The target was a KaiB domain-containing protein from Gemmatimonadota.

Target sequence, possibly a single domain: MTVRLVLYVAGDTPRSRSARATLEWLADGGAEAVETEVVDVVEAPERADAARILLTPTLVREEPLPQRRVVGDLRVGAQVAEALGLSRAPRPPTEQQP

Starting nanobody, numbered sequentially along the chain: QVQLVESGGGLVQAGDSLRLSCAASGRTFDFYAMGWFRQAPGKERERVASIDLSVDTIDYADSVKGRFTISRDNAKRTLYLQMNTLKPEDTAVYYCAAARRYSNDYWGQGTQVTVSS

A model of the two together, with the target as the first chain:
């Protein structure tokens, strides 16, 4: 099953760069195949309006259904992954005991 | 459960001012963002103004900058849109919207604003 993520950002701001970094981390580390797209709302405002984006950054899981989204602060990737129901690589196992 | 109810719309003349209100009901007022959208006949919905409630910053569409002011009264759980120097092209149904951090969008039913020349 492929996960589809669309990230809505506004231009090249610190928040937009952090959100892009989180998206890359999400795409790279999970068990799921992840397709990603980034929409810059300055360049494509009609896309953001159709998706009812109130605030950037917003990360939307378009697939699998039902749709999920995380609004605002996307800096903590583990929290974002949990909110979107994504599998991510666990913490390094150095703290795990048999 | 949250309900958003807009009020304050009506018919006005170009150059007039109008203030829209959006009352939020429910047990909690924990949104990450609130804002106003509008949709004119035959056009796509567009964002007018929004507030990022986590860092208290405001953003306006270019078409309304300098004329519209968004504000809120947390004690009354109310969002406002002050619209000054109205133009016929501001004619639209105006919607209040709110977003929580996770996947919960709330929308009002809209209030009509009509600006005659």
């Amino acid at each position: 099953m492929t996960v589809r993520l669309v990230l809505y950002v506004a231009g090249d701001t610190p928040r937009s760069r952090s959100a892009r970094a989180t998206l890359e981390w999400l795409a790279d580390g999970g068990a799921e195949a992840v397709e990603t797209e980034v929409v810059d709302v300055v360049e494509a405002p009609e896309r953001a309006d159709a998706a009812r984006i109130l605030l950037t950054p917003t990360l939307v899981r378009e697939e699998p259904l039902p749709q999920r989204r995380v609004v605002g602060d996307l800096r903590v990737g583990a929290q974002v992954a949990e909110a979107l129901g994504l599998s991510r690589a666990p913490r390094p196992p150095t703290e795990q005991q048999p | 459960q949250v309900q958003l109810v807009e009020s304050g719309g009506g018919l006005v003349q170009a150059g007039d001012s109008l203030r829209l209100s959006c009352a939020a009901s429910g047990r909690t007022f924990d949104f990450y963002a609130m804002g106003w959208f509008r949709q004119a006949p035959g056009k796509e919905r567009e964002r007018v103004a929004s507030i990022d409630l986590s860092v208290d910053t405001i953003d306006y569409a270019d078409s309304v900058k300098g004329r519209f002011t968004i504000s809120r009264d947390n004690a009354k759980r109310t969002l406002y849109l002050q619209m000054n120097t109205l133009k016929p092209e501001d004619t639209a149904v105006y919607y209040c919207a709110a977003a929580r951090r996770y996947s919960n969008d709330y929308w009002g039913q809209g209030t009509q604003v009509t600006v005659s020349s």

The structures and binding effects described here, however plausible, were all computed and never measured.

## Variant 1: D52M

The first change, D52M, replaced an aspartate in the binder's CDR2 that lay against the target's Leu55. With methionine there, the binder was predicted to grip the target more loosely than the incumbent, the best design so far, which was still the starting one. No reliable binding pose emerged. Methionine might seem a natural partner for leucine, but its greater length or the loss of the negative charge may have counted against it.

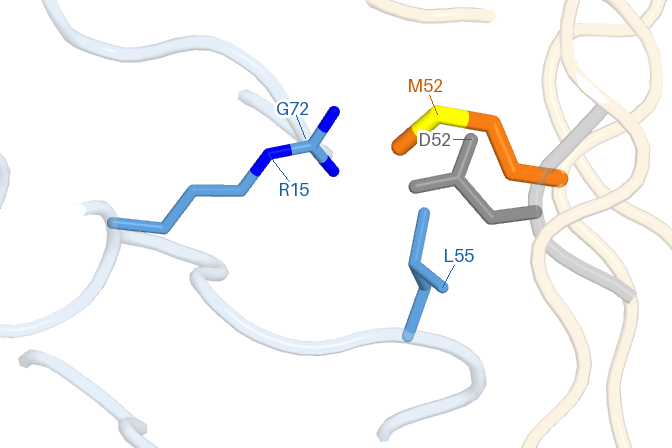
D52M near the target's Arg15, Leu55 and Gly72, with the old side chain in gray, the new one in orange and target residues in blue. Each close-up shows one of several predicted models, with close polar atoms joined by dashes; the text counts only contacts that most of the models share.

## Variant 2: G35L

The binder's Gly35, in CDR1, only grazed the target's Leu54. In mutant G35L, predicted binding was sharply diminished, and the model could not place the binder with confidence. Glycine has no side chain, and there may have been no room to add one this large.

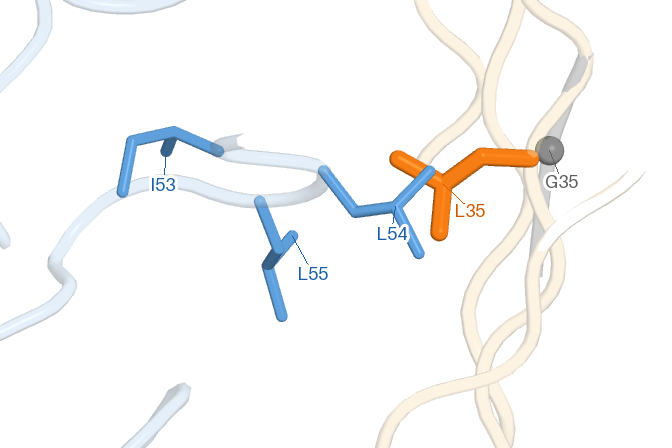
G35L laid onto the incumbent's pose, with the target's Ile53, Leu54 and Leu55.

## Variant 3: G35H

G35H put a flat, polar ring at the same position, just within reach of the target's Leu54. This variant was predicted to bind much worse, again without a dependable pose. Since leucine and histidine differ chemically but fared alike, bulk was the likelier problem.

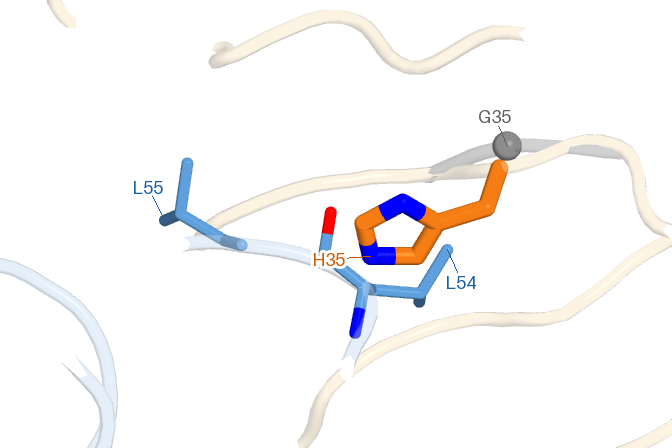
G35H superimposed on the incumbent's pose, beside the target's Leu54 and Leu55.

## Variant 4: Y102H

In CDR3, the binder's Tyr102 rested on the target's Val70, in a strand, and Ala83, in a helix. The Y102H variant's predicted affinity sank below the incumbent's. Its pose was uncertain, but a smaller, more polar ring would plausibly cover these two nonpolar residues less well.

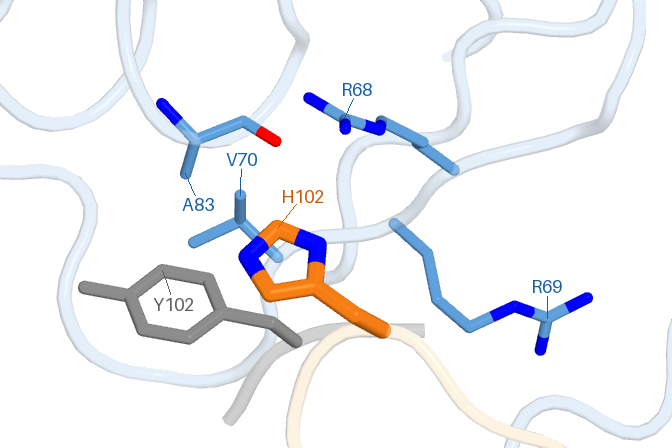
Y102H with the target's Arg68, Arg69, Val70 and Ala83.

## Variant 5: Y102S

Y102S kept a hydroxyl but removed the ring that met the target's Val70 and Ala83. Once this change was made, the computed grip was far looser than the incumbent's, and no convincing pose was found. Serine offers almost no nonpolar surface, which could explain a larger penalty than histidine's.

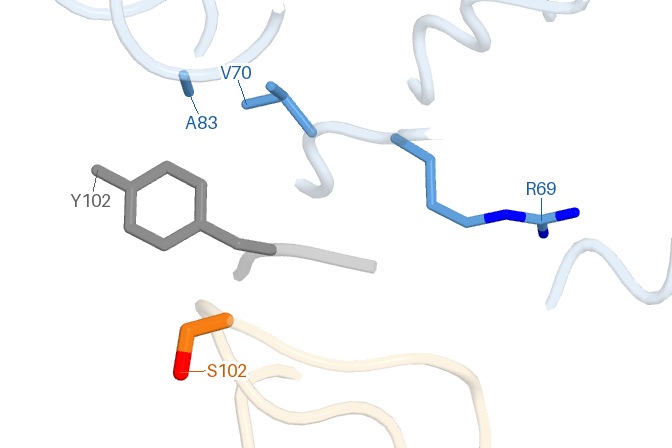
Y102S overlaid on the incumbent's pose, with the target's Arg69, Val70 and Ala83.

## Variant 6: A99F

The binder's Ala99, in CDR3, made only slight contact with the target's Leu54. Mutant A99F showed greatly diminished binding in the prediction and had no trustworthy pose. As at position 35, a light contact may have offered too little space for a large side chain.

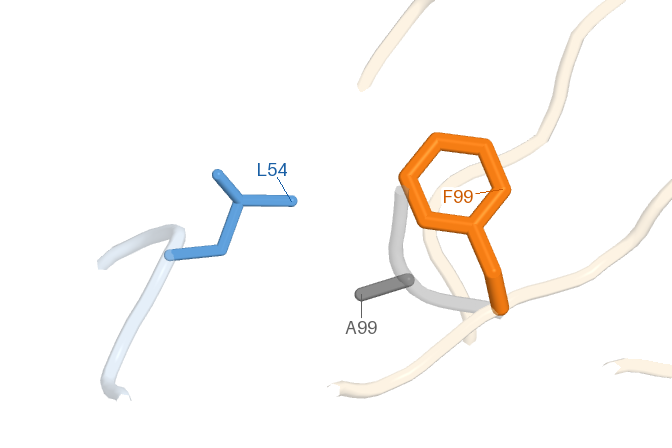
A99F beside the target's Leu54.

## Variant 7: R101A

The binder's Arg101, in CDR3, formed a backbone-to-backbone hydrogen bond with the target's Val71 and another hydrogen bond to the backbone of Asp73. The R101A variant was expected to bind worse, and its placement was unresolved. Alanine can still bond through its backbone, so the loss suggested that the arginine side chain mattered too.

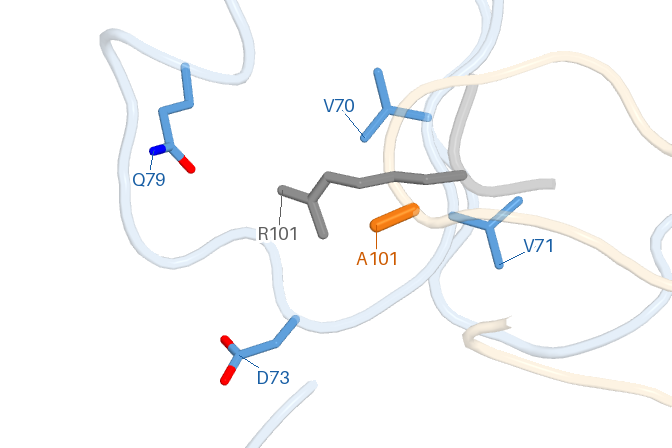
R101A with the target's Val70, Val71, Asp73 and Gln79.

## Variant 8: D105L

The binder's Asp105, in CDR3, sat at the fringe of the target's Arg52 and Arg69. The D105L variant's predicted affinity rose far above the incumbent's, and it became the new incumbent.

Leu105 packed against the target's Arg52 and Leu54. Elsewhere, the binder's Arg45 settled against the target's Arg52, its Arg47 met Leu54, and its Asn104 hydrogen-bonded to Arg69, while its Ala97 lost contact with Leu54. An aspartate near two arginines looks favorable, but this one had hardly engaged them. Leucine probably did better by burying nonpolar surface against Leu54 and the hydrocarbon stem of Arg52.

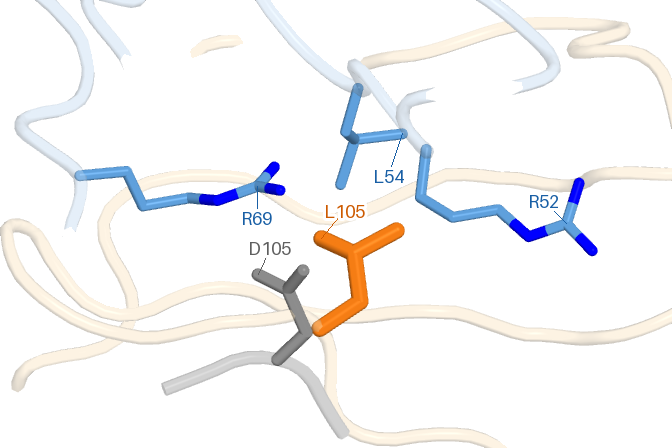
D105L with the target's Arg52, Leu54 and Arg69.

## Variant 9: G35V

With D105L carried forward, G35V added a compact, branched side chain where the binder's glycine skimmed the target's Leu54. Once it was made, the binder was predicted to hold the target far more loosely than the incumbent did. No firm pose resulted, so even valine appeared too large here.

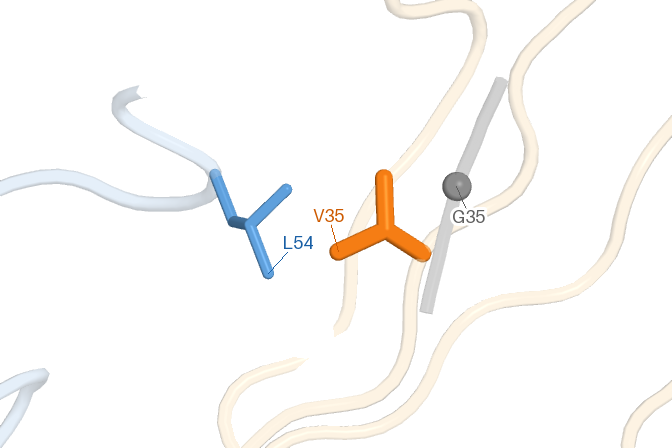
G35V next to the target's Leu54.

## Variant 10: R101I

In the incumbent, the binder's Arg101 paired backbones with the target's Val71 and made further hydrogen bonds to the backbones of Val71 and Asp73. In mutant R101I, computed binding was severely diminished.

Ile101 kept the backbone pairing and leaned on Asp73, but the other hydrogen bonds disappeared. New contacts from the binder's Tyr32 to the target's Asp73, and from its Ser54 to the target's Arg15, did not compensate. Like alanine, isoleucine cannot donate side-chain hydrogen bonds, which was probably a cost in both variants.

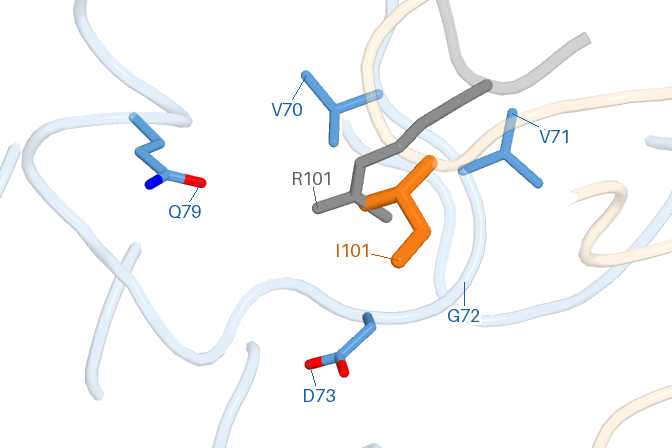
R101I with the target's Val70, Val71, Gly72, Asp73 and Gln79.

## Variant 11: Y102V

Y102V exchanged the binder's ring on the target's Val70 and Ala83 for a small nonpolar side chain. The variant was predicted to bind worse than the incumbent. Val102 still reached Ala83 but no longer packed against Val70. The binder's Asn104 also lost its hydrogen bond to the target's Arg69, while its Glu46 came against the target's Asp49. Valine seemed chemically suitable but too short to span the patch.

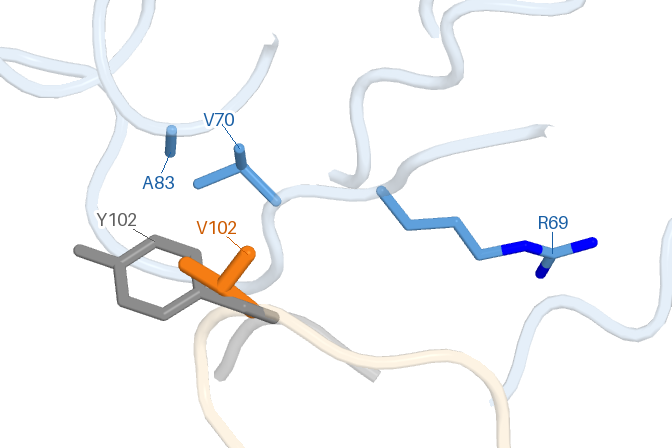
Y102V with the target's Arg69, Val70 and Ala83.

## Variant 12: M34W

The binder's Met34, in CDR1, just brushed the target's Leu54. The M34W variant's computed affinity stayed about level with the incumbent's, and the change was not kept. Trp34 made the same marginal contact, so the extra bulk probably pointed away from the interface.

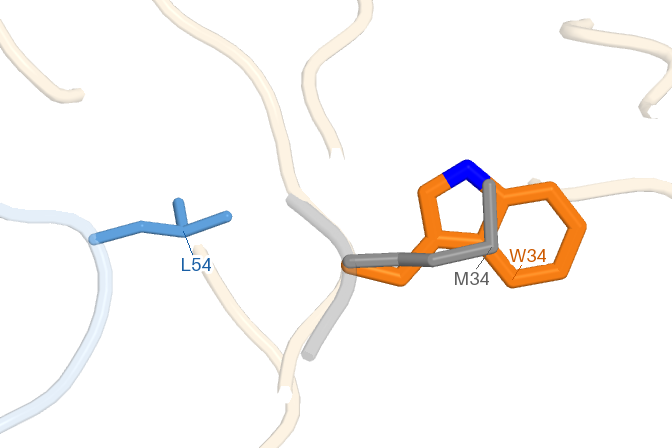
M34W near the target's Leu54.

## Variant 13: Y102N

Y102N substituted a short amide for the binder's tyrosine on the target's Val70 and Ala83. After this change, the modelled grip was much looser than the incumbent's, with no settled pose. The result resembled serine's and supported the idea that small polar groups suited this nonpolar surface poorly.

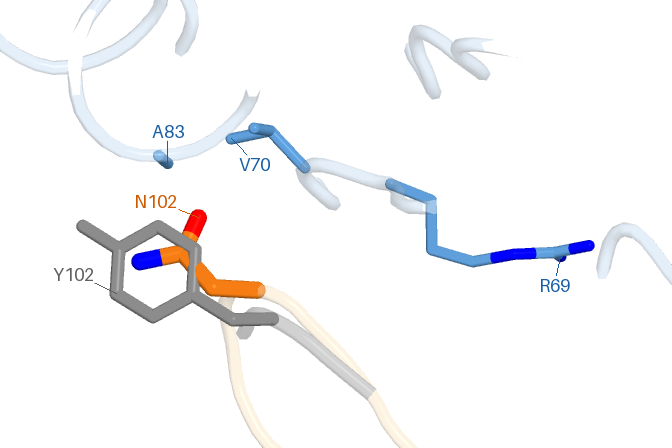
Y102N laid onto the incumbent's pose, with the target's Arg69, Val70 and Ala83.

## Variant 14: D52G

In the incumbent, the binder's Asp52 formed a salt bridge with the target's Arg15 as well as touching Leu55. Mutant D52G had diminished predicted binding. Glycine lost the salt bridge and scarcely reached Leu55, although the binder's Arg101 gained packing against the target's Asp73. Both a longer neutral side chain and none at all had now lost ground, suggesting that a short acidic group was useful here.

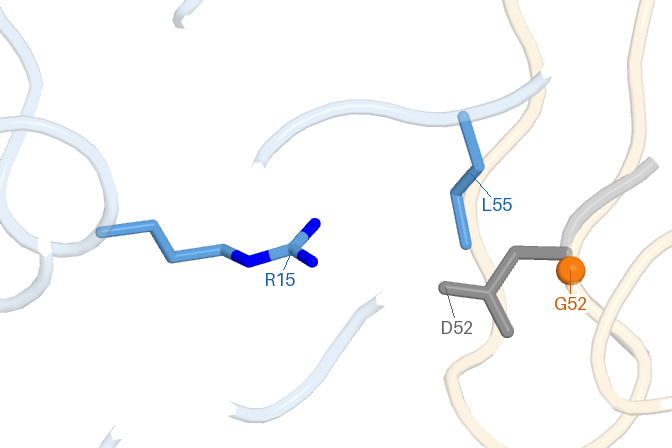
D52G with the target's Arg15 and Leu55.

## Variant 15: Y102D

Y102D introduced a negative charge where the binder's tyrosine covered the target's Val70 and Ala83. This variant was expected to bind far worse. Asp102 only grazed Arg69 and Ala83, and the binder lost both Arg45's packing against the target's Arg52 and Asn104's hydrogen bond to Arg69. The nearby arginine provided no salt bridge, and giving up nonpolar coverage again seemed costly.

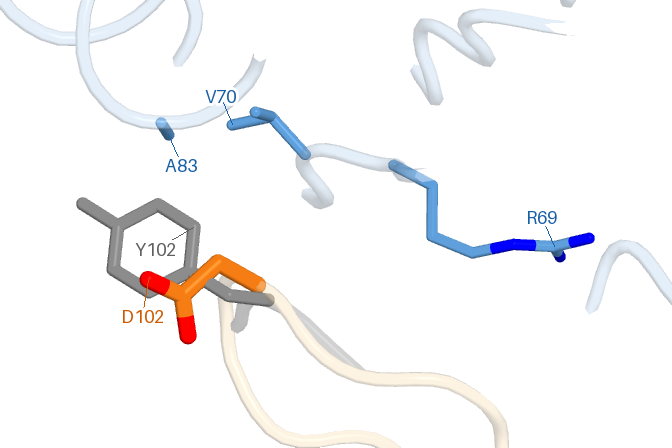
Y102D with the target's Arg69, Val70 and Ala83.

## Variant 16: S50L

The binder's Ser50, in CDR2, touched the target's Leu54 and hydrogen-bonded to its backbone. The S50L variant's predicted affinity fell far below the incumbent's, and no credible pose was obtained. Leucine both removed the hydroxyl and added bulk, and this result alone could not separate the two effects.

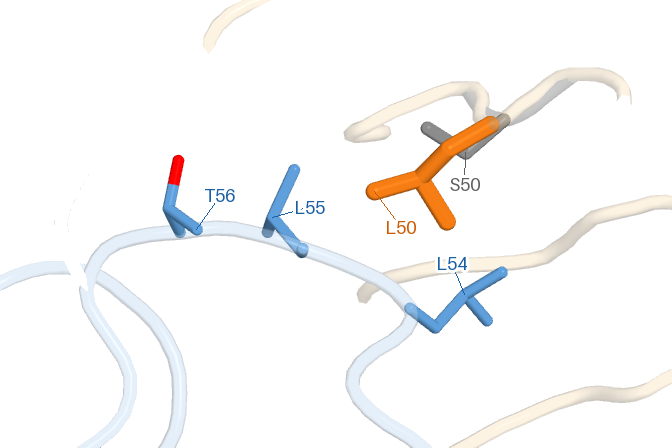
S50L superimposed on the incumbent's pose, with the target's Leu54, Leu55 and Thr56.

## Variant 17: Y32L

In CDR1, the binder's Tyr32 lay against the target's Leu55, Val71 and Gly72 and hydrogen-bonded to the backbone of Asp73. Once Y32L was made, the binder was predicted to grip far more tightly, and this variant became the incumbent.

Leu32 packed only against Val71. The binder's Arg47 also lost contact with the target's Leu54, and its Ser50 lost the hydrogen bond to that residue's backbone. The contacts therefore did not explain the gain, though a smaller aliphatic side chain may have fitted Val71 more comfortably.

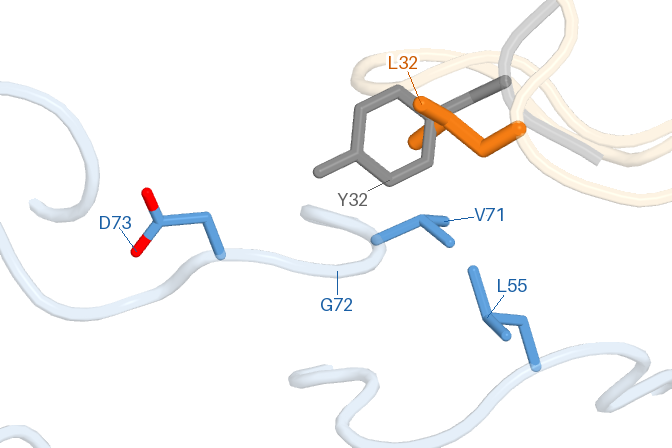
Y32L with the target's Leu55, Val71, Gly72 and Asp73.

## Variant 18: S50L with Leu32

S50L was tried on the incumbent carrying D105L and Y32L, where the binder's Ser50 touched the target's Leu54 without a hydrogen bond. The mutant's predicted binding was again greatly diminished, and its pose was unreliable. With no such bond to lose this time, crowding became the likelier explanation for both results.

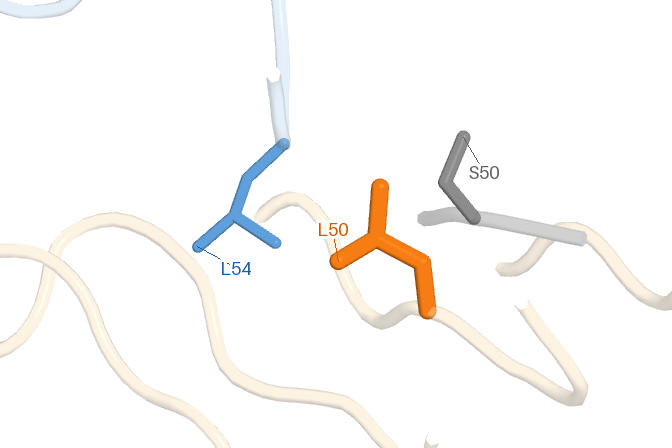
S50L beside the target's Leu54.

## Variant 19: S103Q

The binder's Ser103, in CDR3, had only a glancing contact with the target's Arg69. The S103Q variant was predicted to bind about as well as the incumbent and was not carried forward. Gln103 engaged Arg69 no more closely, probably because the position faced mostly solvent.

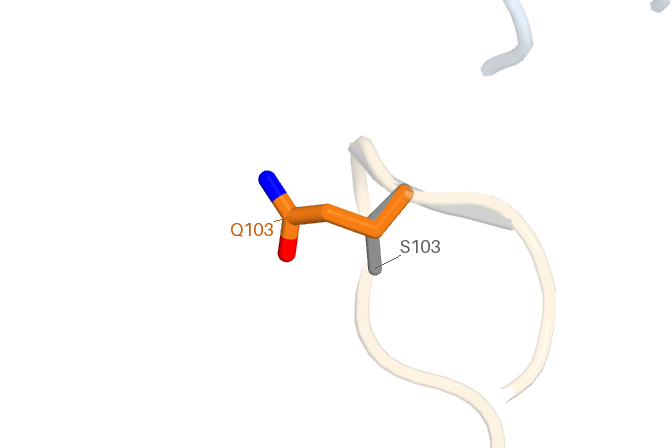
S103Q, with no target residue close enough to be drawn.

## The resulting design

The best design overall carried Y32L and D105L. It had a confidently modelled interface and was predicted to bind far better than the starting nanobody.

Final sequence: QVQLVESGGGLVQAGDSLRLSCAASGRTFDFLAMGWFRQAPGKERERVASIDLSVDTIDYADSVKGRFTISRDNAKRTLYLQMNTLKPEDTAVYYCAAARRYSNLYWGQGTQVTVSS

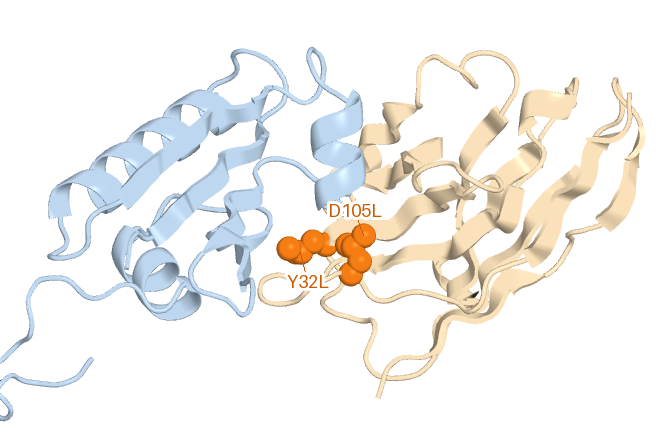
The final complex, with the target in pale blue, the binder in pale orange and the side chains that differ from the start as orange spheres.

The predictions favored nonpolar side chains of well-matched size at three binder positions: leucine at 105 against the target's Arg52 and Leu54, leucine at 32 against Val71, and tyrosine at 102 across Val70 and Ala83. Every replacement tried at 102 lost ground, the small polar or charged ones most of all.

They also favored keeping the binder's Arg101 for its hydrogen bonds to the backbone of the target's Val71 and Asp73, and its Asp52 for the salt bridge to Arg15. Other binder residues supported the modelled interface but were never varied: Ala33 against the target's Leu54 and Leu55, Asn104 bonded to Arg69, Arg47 bonded to Asp49, and framework Phe37, Arg45 and Trp107 around Arg52.

The main thing to avoid, according to the predictions, was added bulk at the binder's Gly35, Ser50 and Ala99, all close to the target's Leu54. Larger side chains at 34 and 103 made little difference. Among the changes tried, the target's Leu54 welcomed a new hydrophobic partner only from position 105.